Side-chain recognition of a bacterial PilZ domain-containing protein by a minibinder

Target, a bacterial PilZ domain-containing protein: MNEKRKHSRVDSIYLLNYVHLDKNDKQLMQGMGRTINVSESGIMLETHVAFGENDTVDVVVGLKEDMVTIRGKVIFTRTAESGRYQSGIQFLVIEDASLATLRRYIDAFNALSANA

Starting binder: SKEEKRKKEAKERAKANAKAVAAFQKDNPGLSVEAVAELTLVFRDPTKIYDLKKNGASKEAIKARKKRYFKHFKKFLKLYEKFDKDNLSDDD

In silico complex, binder last:
Amino acid sequence: MNEKRKHSRVDSIYLLNYVHLDKNDKQLMQGMGRTINVSESGIMLETHVAFGENDTVDVVVGLKEDMVTIRGKVIFTRTAESGRYQSGIQFLVIEDASLATLRRYIDAFNALSANA
Amino acid sequence: SKEEKRKKEAKERAKANAKAVAAFQKDNPGLSVEAVAELTLVFRDPTKIYDLKKNGASKEAIKARKKRYFKHFKKFLKLYEKFDKDNLSDDD
Repeated sequence: MNEKRKHSRVDSIYLLNYVHLDKNDKQLMQGMGRTINVSESGIMLETHVAFGENDTVDVVVGLKEDMVTIRGKVIFTRTAESGRYQSGIQFLVIEDASLATLRRYIDAFNALSANA
Repeated sequence: SKEEKRKKEAKERAKANAKAVAAFQKDNPGLSVEAVAELTLVFRDPTKIYDLKKNGASKEAIKARKKRYFKHFKKFLKLYEKFDKDNLSDDD
């Protein structure tokens, strides 16, 4: 018997594409994660795979017709419910062109989270 | 050779992408075939965009690739949102 969830796991604004990289900037894996919180300095992302501390992760932020990739470093990872993991990712250098898109994403995330 | 190295890396990325899609599908039982197809297309482009930038590709080439990525990303998110809503239980 499949159990249905009582609450939505993801509003579409919360779901982000990530690219997990090795030390040579080669892709180890991609996936989709759920944004738990986000700021100009970092993001906490919930995923079904654990990241290691100090791993490099690209977070792909897309709003409207704009898409930017923001590179970050995993500061910590902790276990969460149902075999999920939550990782704190500190953003590295953010290009000025990408910052505007990140700020819009933060505003959208905060607006939706306040109304939920 | 350079070409052999690039071909091997592309094959490894395609294999990793397929694993990532399969893992996402396993975590979301009942996700539509269309959503899985769009997610596969979404995963194709981030590494390619990174490589284009690193190799000095034109802004036009990068913009075209970003447009394609965003097109599939939007389609995937719409399909995923419908799927997620359809899996909610009645809550009282």

All structures and binding outcomes here are computational predictions, and none has been measured.

1. The first round changes F to N at position 43, in the binder's second helix, where the ring lies against target N17, Q30, G31 and M32. The result is expected to be a weaker binder than the start and is set aside. N43 hydrogen-bonds to target N17 and still holds Q30 but leaves G31 and M32, suggesting that a polar bond cannot replace the ring's broad packing.

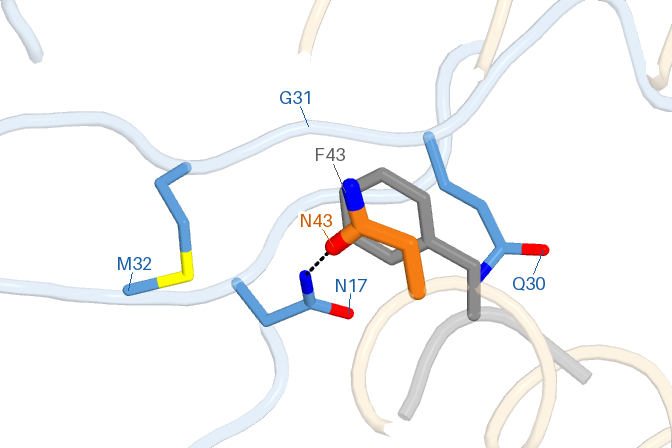
F to N at position 43, with the old side chain gray, the new one orange, and target N17, Q30, G31 and M32 blue. Only one of the repeated predictions is pictured each time, with dashes for its possible hydrogen bonds; the text counts only contacts that most of the models share.

2. This round pairs F to R at position 73, in the third helix, with D to E at position 91, in the tail. F73 rests on target M32, while D91 grazes target K6. A weaker binder is expected, and neither edit is kept. R73 trades the packing for a hydrogen bond to the target's L15 backbone. That exchange is the likelier cause, since E91 remains peripheral.

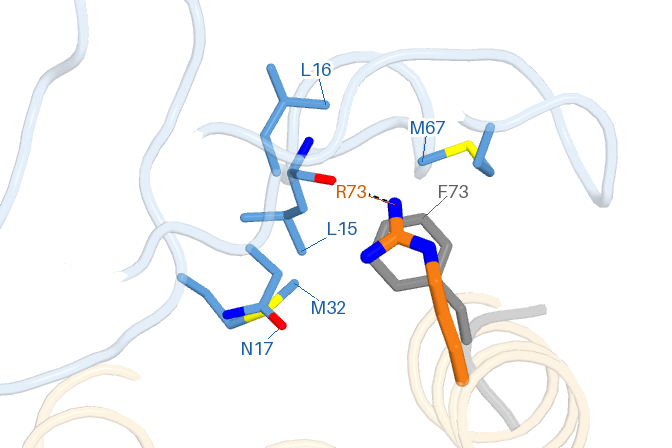
F to R at position 73, with target L15, N17 and M32.

3. The edits are A to L at position 20, in the first helix against target Q30, and L to Q at position 77, in the third against target S12 and L15. The pair is expected to give a much weaker binder and is dropped. L20 still meets Q30, but Q77 loses L15. Lost nonpolar packing may contribute, though neither edit is tested alone.

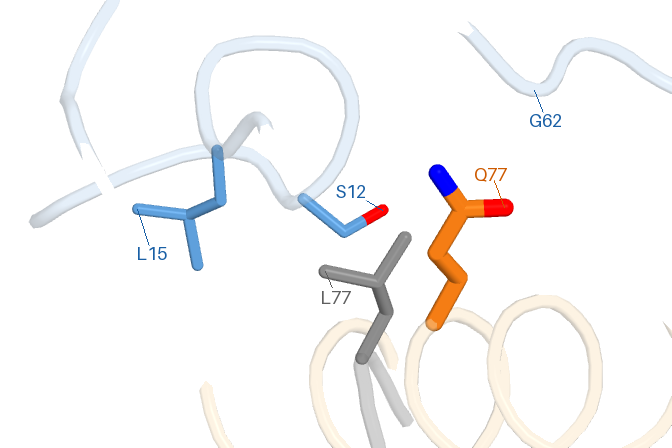
L to Q at position 77, with target S12, L15 and G62.

4. N to M at position 28 alters a loop residue that brushes target R9. This variant is expected to be a weaker binder, so N28 stays. M28 finds no lasting partner, and binder D84 loses hydrogen bonds to target R5 and S8. The local contacts offer no clear explanation.

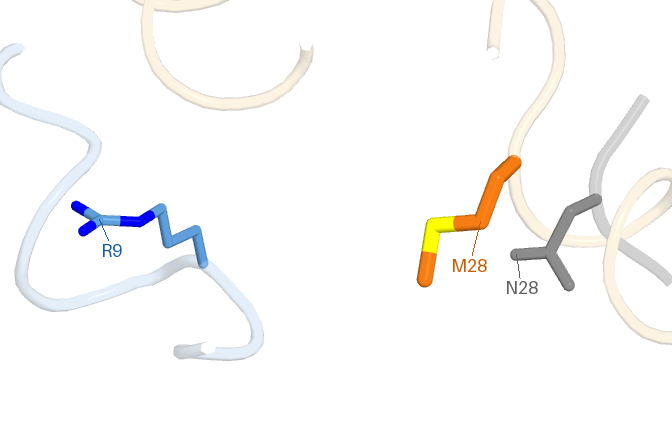
N to M at position 28, with target R9.

5. F to W at position 24, in the first helix, accompanies F to Y at position 43. Both original rings contact target M32, with F43 also covering N17, Q30 and G31. The expectation is a much weaker binder, and both edits are discarded. W24 adds target L15 and H48, while Y43 leaves target N17 and swaps packing against M32 for a bond to its backbone. The larger rings may fit poorly here, but their effects cannot be separated.

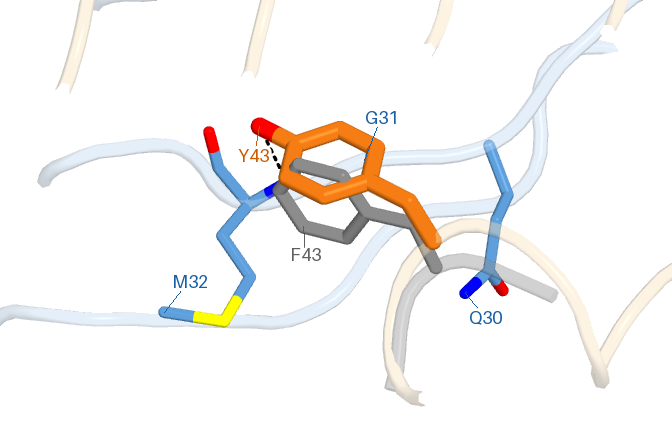
F to Y at position 43, with target Q30, G31 and M32 and the old binder overlaid on the new pose.

6. D to S at position 91 changes the tail residue that skims target K6. The design is expected to be about as strong a binder as before, and D91 is retained. S91 has no persistent contact, so this position probably contributes little.

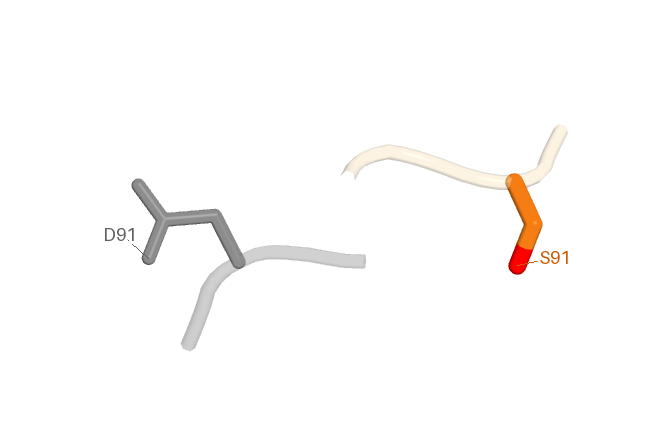
D to S at position 91, with the old binder overlaid on the new pose and no target residue near enough to draw.

7. F to Y at position 76 adds a hydroxyl to a third-helix ring seated on target L15 and M32. It is expected to make a weaker binder and is not kept. Y76 loses L15 and only grazes M32, perhaps because this nonpolar patch cannot satisfy a hydroxyl.

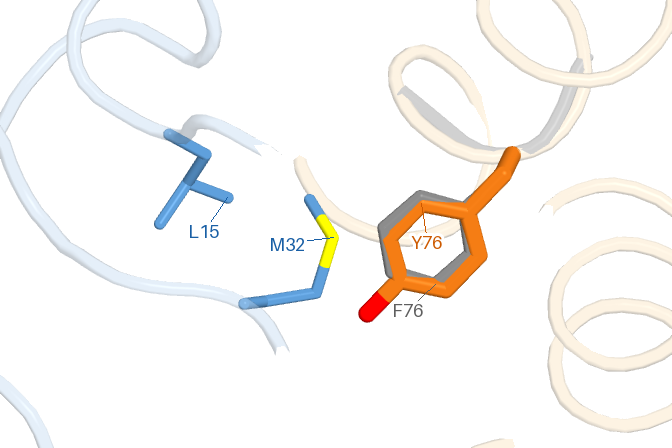
F to Y at position 76, with target L15 and M32.

8. N to S at position 17 shortens a first-helix residue that hydrogen-bonds to target Q27 and Q30. A weaker binder is expected, so the asparagine remains. S17 makes neither bond, probably because it cannot reach the glutamines.

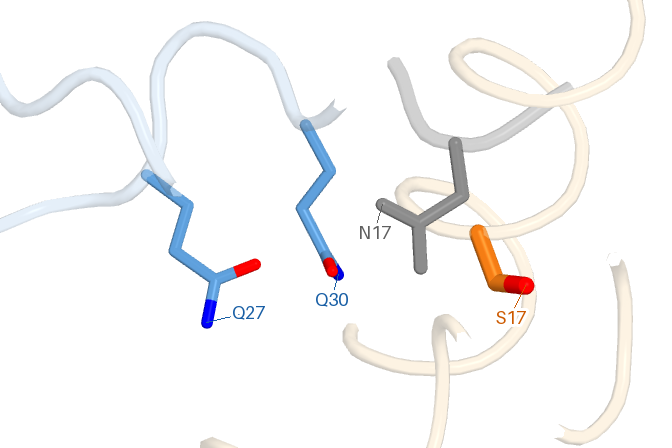
N to S at position 17, with target Q27 and Q30.

9. A to H at position 20 replaces the methyl group touching target Q30. The variant is expected to be a weaker binder and is dropped. H20 spreads over target M29, Q30 and G31, but binder N17 loses its bonds to Q27 and Q30. The added bulk may disrupt more than it contributes.

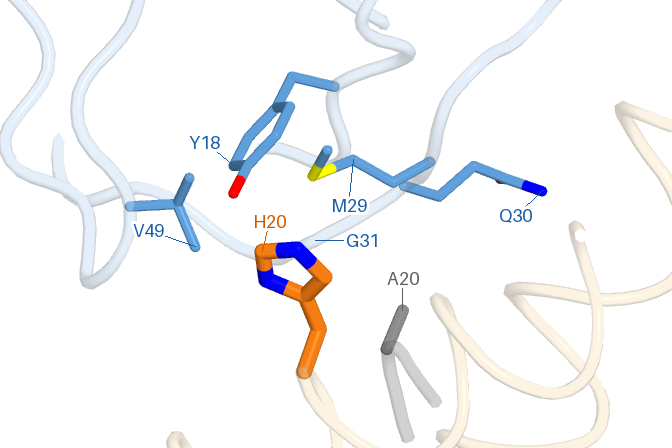
A to H at position 20, with target M29, Q30 and G31.

10. Y to A at position 69 removes a third-helix ring that lies on target V60 and M67 and hydrogen-bonds to target N17. The expected result is a weaker binder, and Y69 stays. A69 retains only a glancing contact with M67, suggesting that tyrosine's combination of packing and polar bonding suits this site.

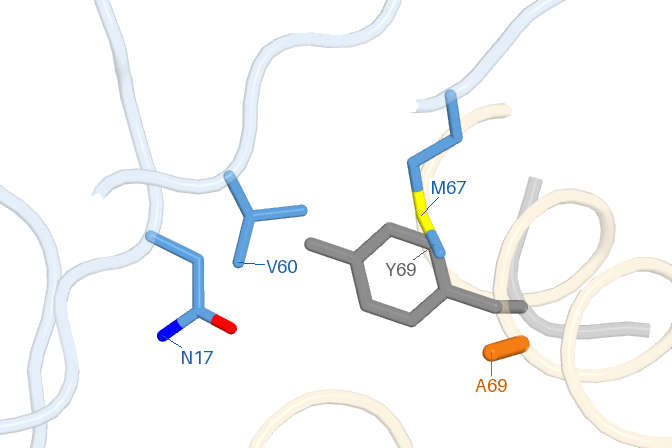
Y to A at position 69, with target N17, V60 and M67.

11. This round combines E to K at position 9, in the first helix, with L to R at position 39, in the second. E9 forms a salt bridge with target K26, and L39 leans on target M32. A much weaker binder is expected, and neither edit survives. The complex cannot be modelled reliably, so the new contacts are unknown. Repulsion from K26 and a charge beside M32 are both plausible causes.

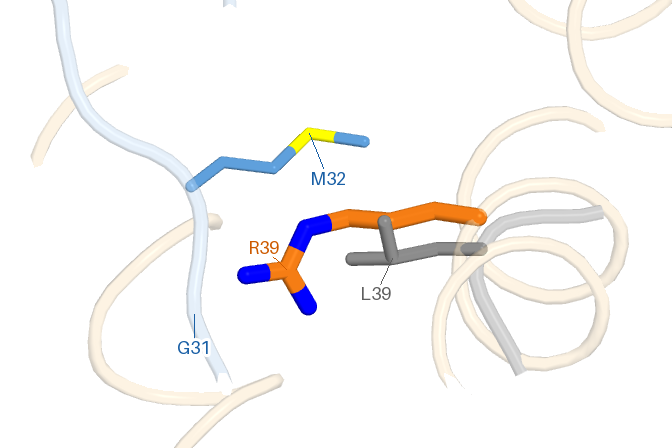
L to R at position 39, with target G31 and M32.

12. The edits are A to Q at position 16, in the first helix, and K to L at position 74, in the third. A16 lightly touches target Q27 and L28, as K74 does target K64. This design is expected to be a stronger binder and becomes the best design so far. Q16 hydrogen-bonds to the target's L28 backbone, and L74 settles against target K64 and M67. Either contact could help, as could removing a positive charge near K64.

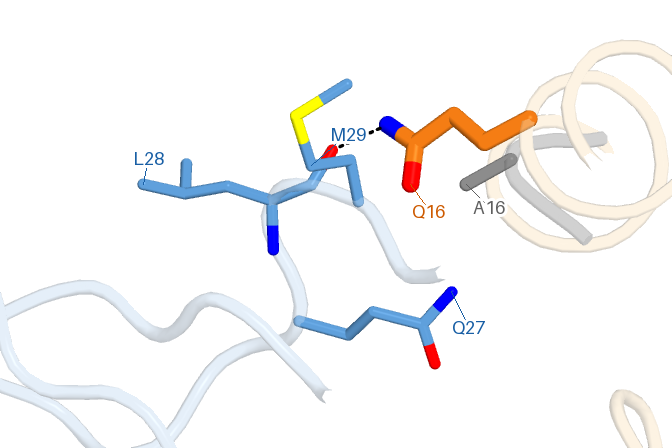
A to Q at position 16, with target Q27, L28 and M29.

13. On that background, F to K at position 70 replaces a third-helix ring resting on target M67. A stronger binder is expected, and the edit is carried forward. K70 preserves the contact, while binder F73 shifts from target M32 to V61 and binder L77 gains target G62. Lysine's flexible chain may let the helix seat better.

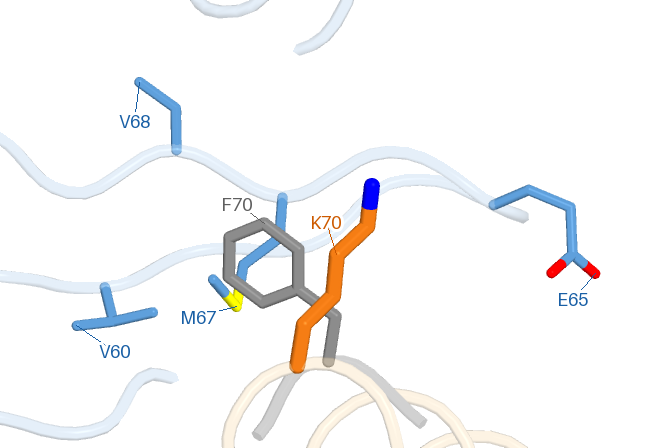
F to K at position 70, with target V60, E65 and M67.

14. Q to E at position 25, a first-helix site without a regular target partner, joins K to Y at position 70, against target M67. Compared with the best design so far, this is expected to be a much weaker binder, and it is discarded. E25 remains unengaged. Y70 adds target V68 and T69, but binder Y69, F73 and L77 lose target M67, V61 and S12, respectively. The ring may displace its neighbours, though the new charge could also matter.

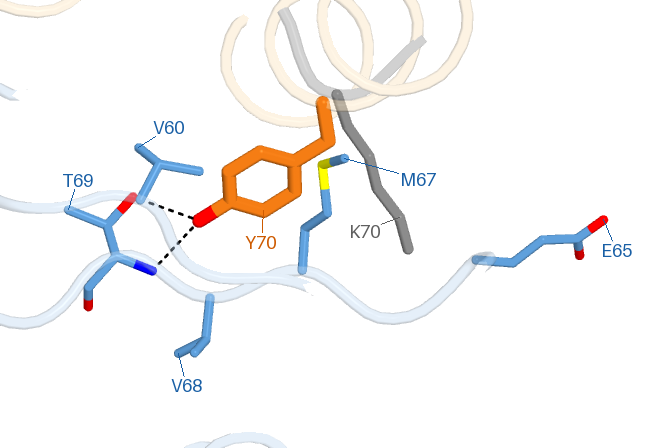
K to Y at position 70, with target M67, V68 and T69.

15. The second helix receives F to Q at position 43 and T to L at position 47. F43 covers target N17 and Q30 through M32, while T47 hydrogen-bonds to target Q27 and Q30. The pair is expected to yield a weaker binder and is not kept. Q43 gains hydrogen bonds but loses M32, echoing the first round, and L47 touches Q27 without threonine's bonds. Either loss may be responsible.

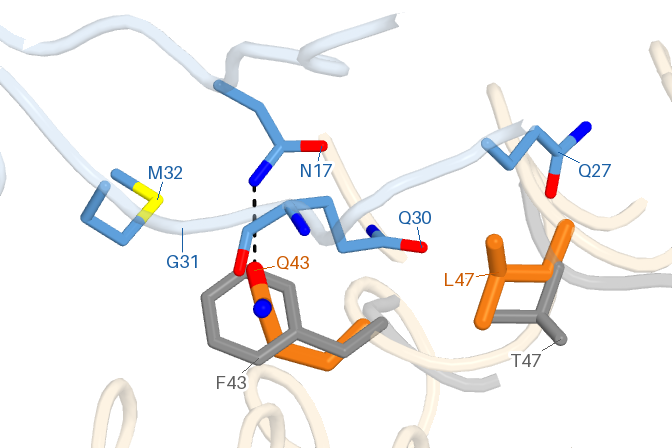
F to Q at position 43 and T to L at position 47, with target N17, Q27, Q30 and M32.

16. F to R at position 73 is combined with S to E at position 89, late in the third helix. F73 now sits against target N17, V60, V61 and M67, whereas S89 scarcely reaches target R5. A much weaker binder is expected, and both edits are dropped. R73 keeps only M67, E89 stays marginal, and binder Y50 loses target V19, L21 and D58. As in the second round, replacing the ring with a charge is the likelier cause.

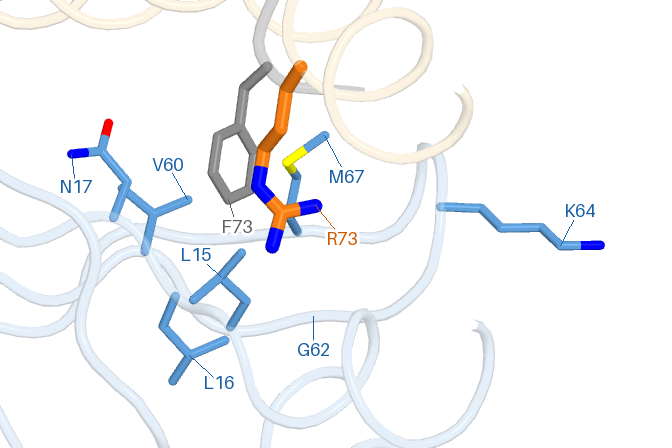
F to R at position 73, with target N17, V60 and M67.

17. T to H at position 47 comes with D to N at position 84, in the third helix. T47 bonds to target Q27 and Q30, and D84 now only skirts target S8 through D11. The result is expected to be a stronger binder, and both edits are kept. H47 bonds to Q27 through its own backbone, and N84 remains loosely engaged. Removing a negative charge near target D11 may help, but the contacts do not clearly explain the gain.

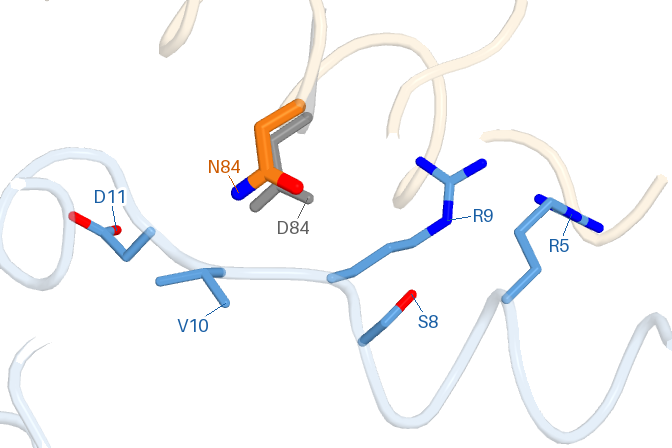
D to N at position 84, with target S8, R9, V10 and D11.

The overall best design carries Q16, H47, K70, L74 and N84. It is expected to be a much stronger binder than the start, and its interface is predicted with confidence.

Final binder: SKEEKRKKEAKERAKQNAKAVAAFQKDNPGLSVEAVAELTLVFRDPHKIYDLKKNGASKEAIKARKKRYKKHFLKFLKLYEKFNKDNLSDDD

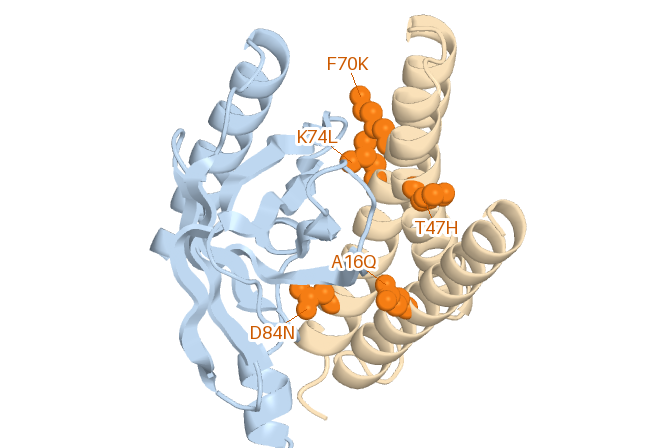
The final complex, with the target pale blue, the binder pale orange and side chains that differ from the start as orange spheres.

For this target, the predictions favor nonpolar coverage of its strands. Binder F24, L39, F43, F76 and L77 cover the patch formed by target L15 and M32, while binder Y69 and F73 cover target V60 and M67. Single edits support phenylalanine at 43 and 76 and tyrosine at 69 most directly. Beside target Q27 and Q30, the binder does best with an amide at 17 and a small residue at 20. Near target K64 through M67, flexible lysine at 70 is preferred to an aromatic ring. Binder Q16 with L74, and H47 with N84, are supported only as pairs.

The predictions argue against polar or charged replacements for the core phenylalanines, even an added hydroxyl, and against bulk at 20 or methionine at 28. New contacts appear most useful when they leave the core packing and the nearby hydrogen bonds largely intact.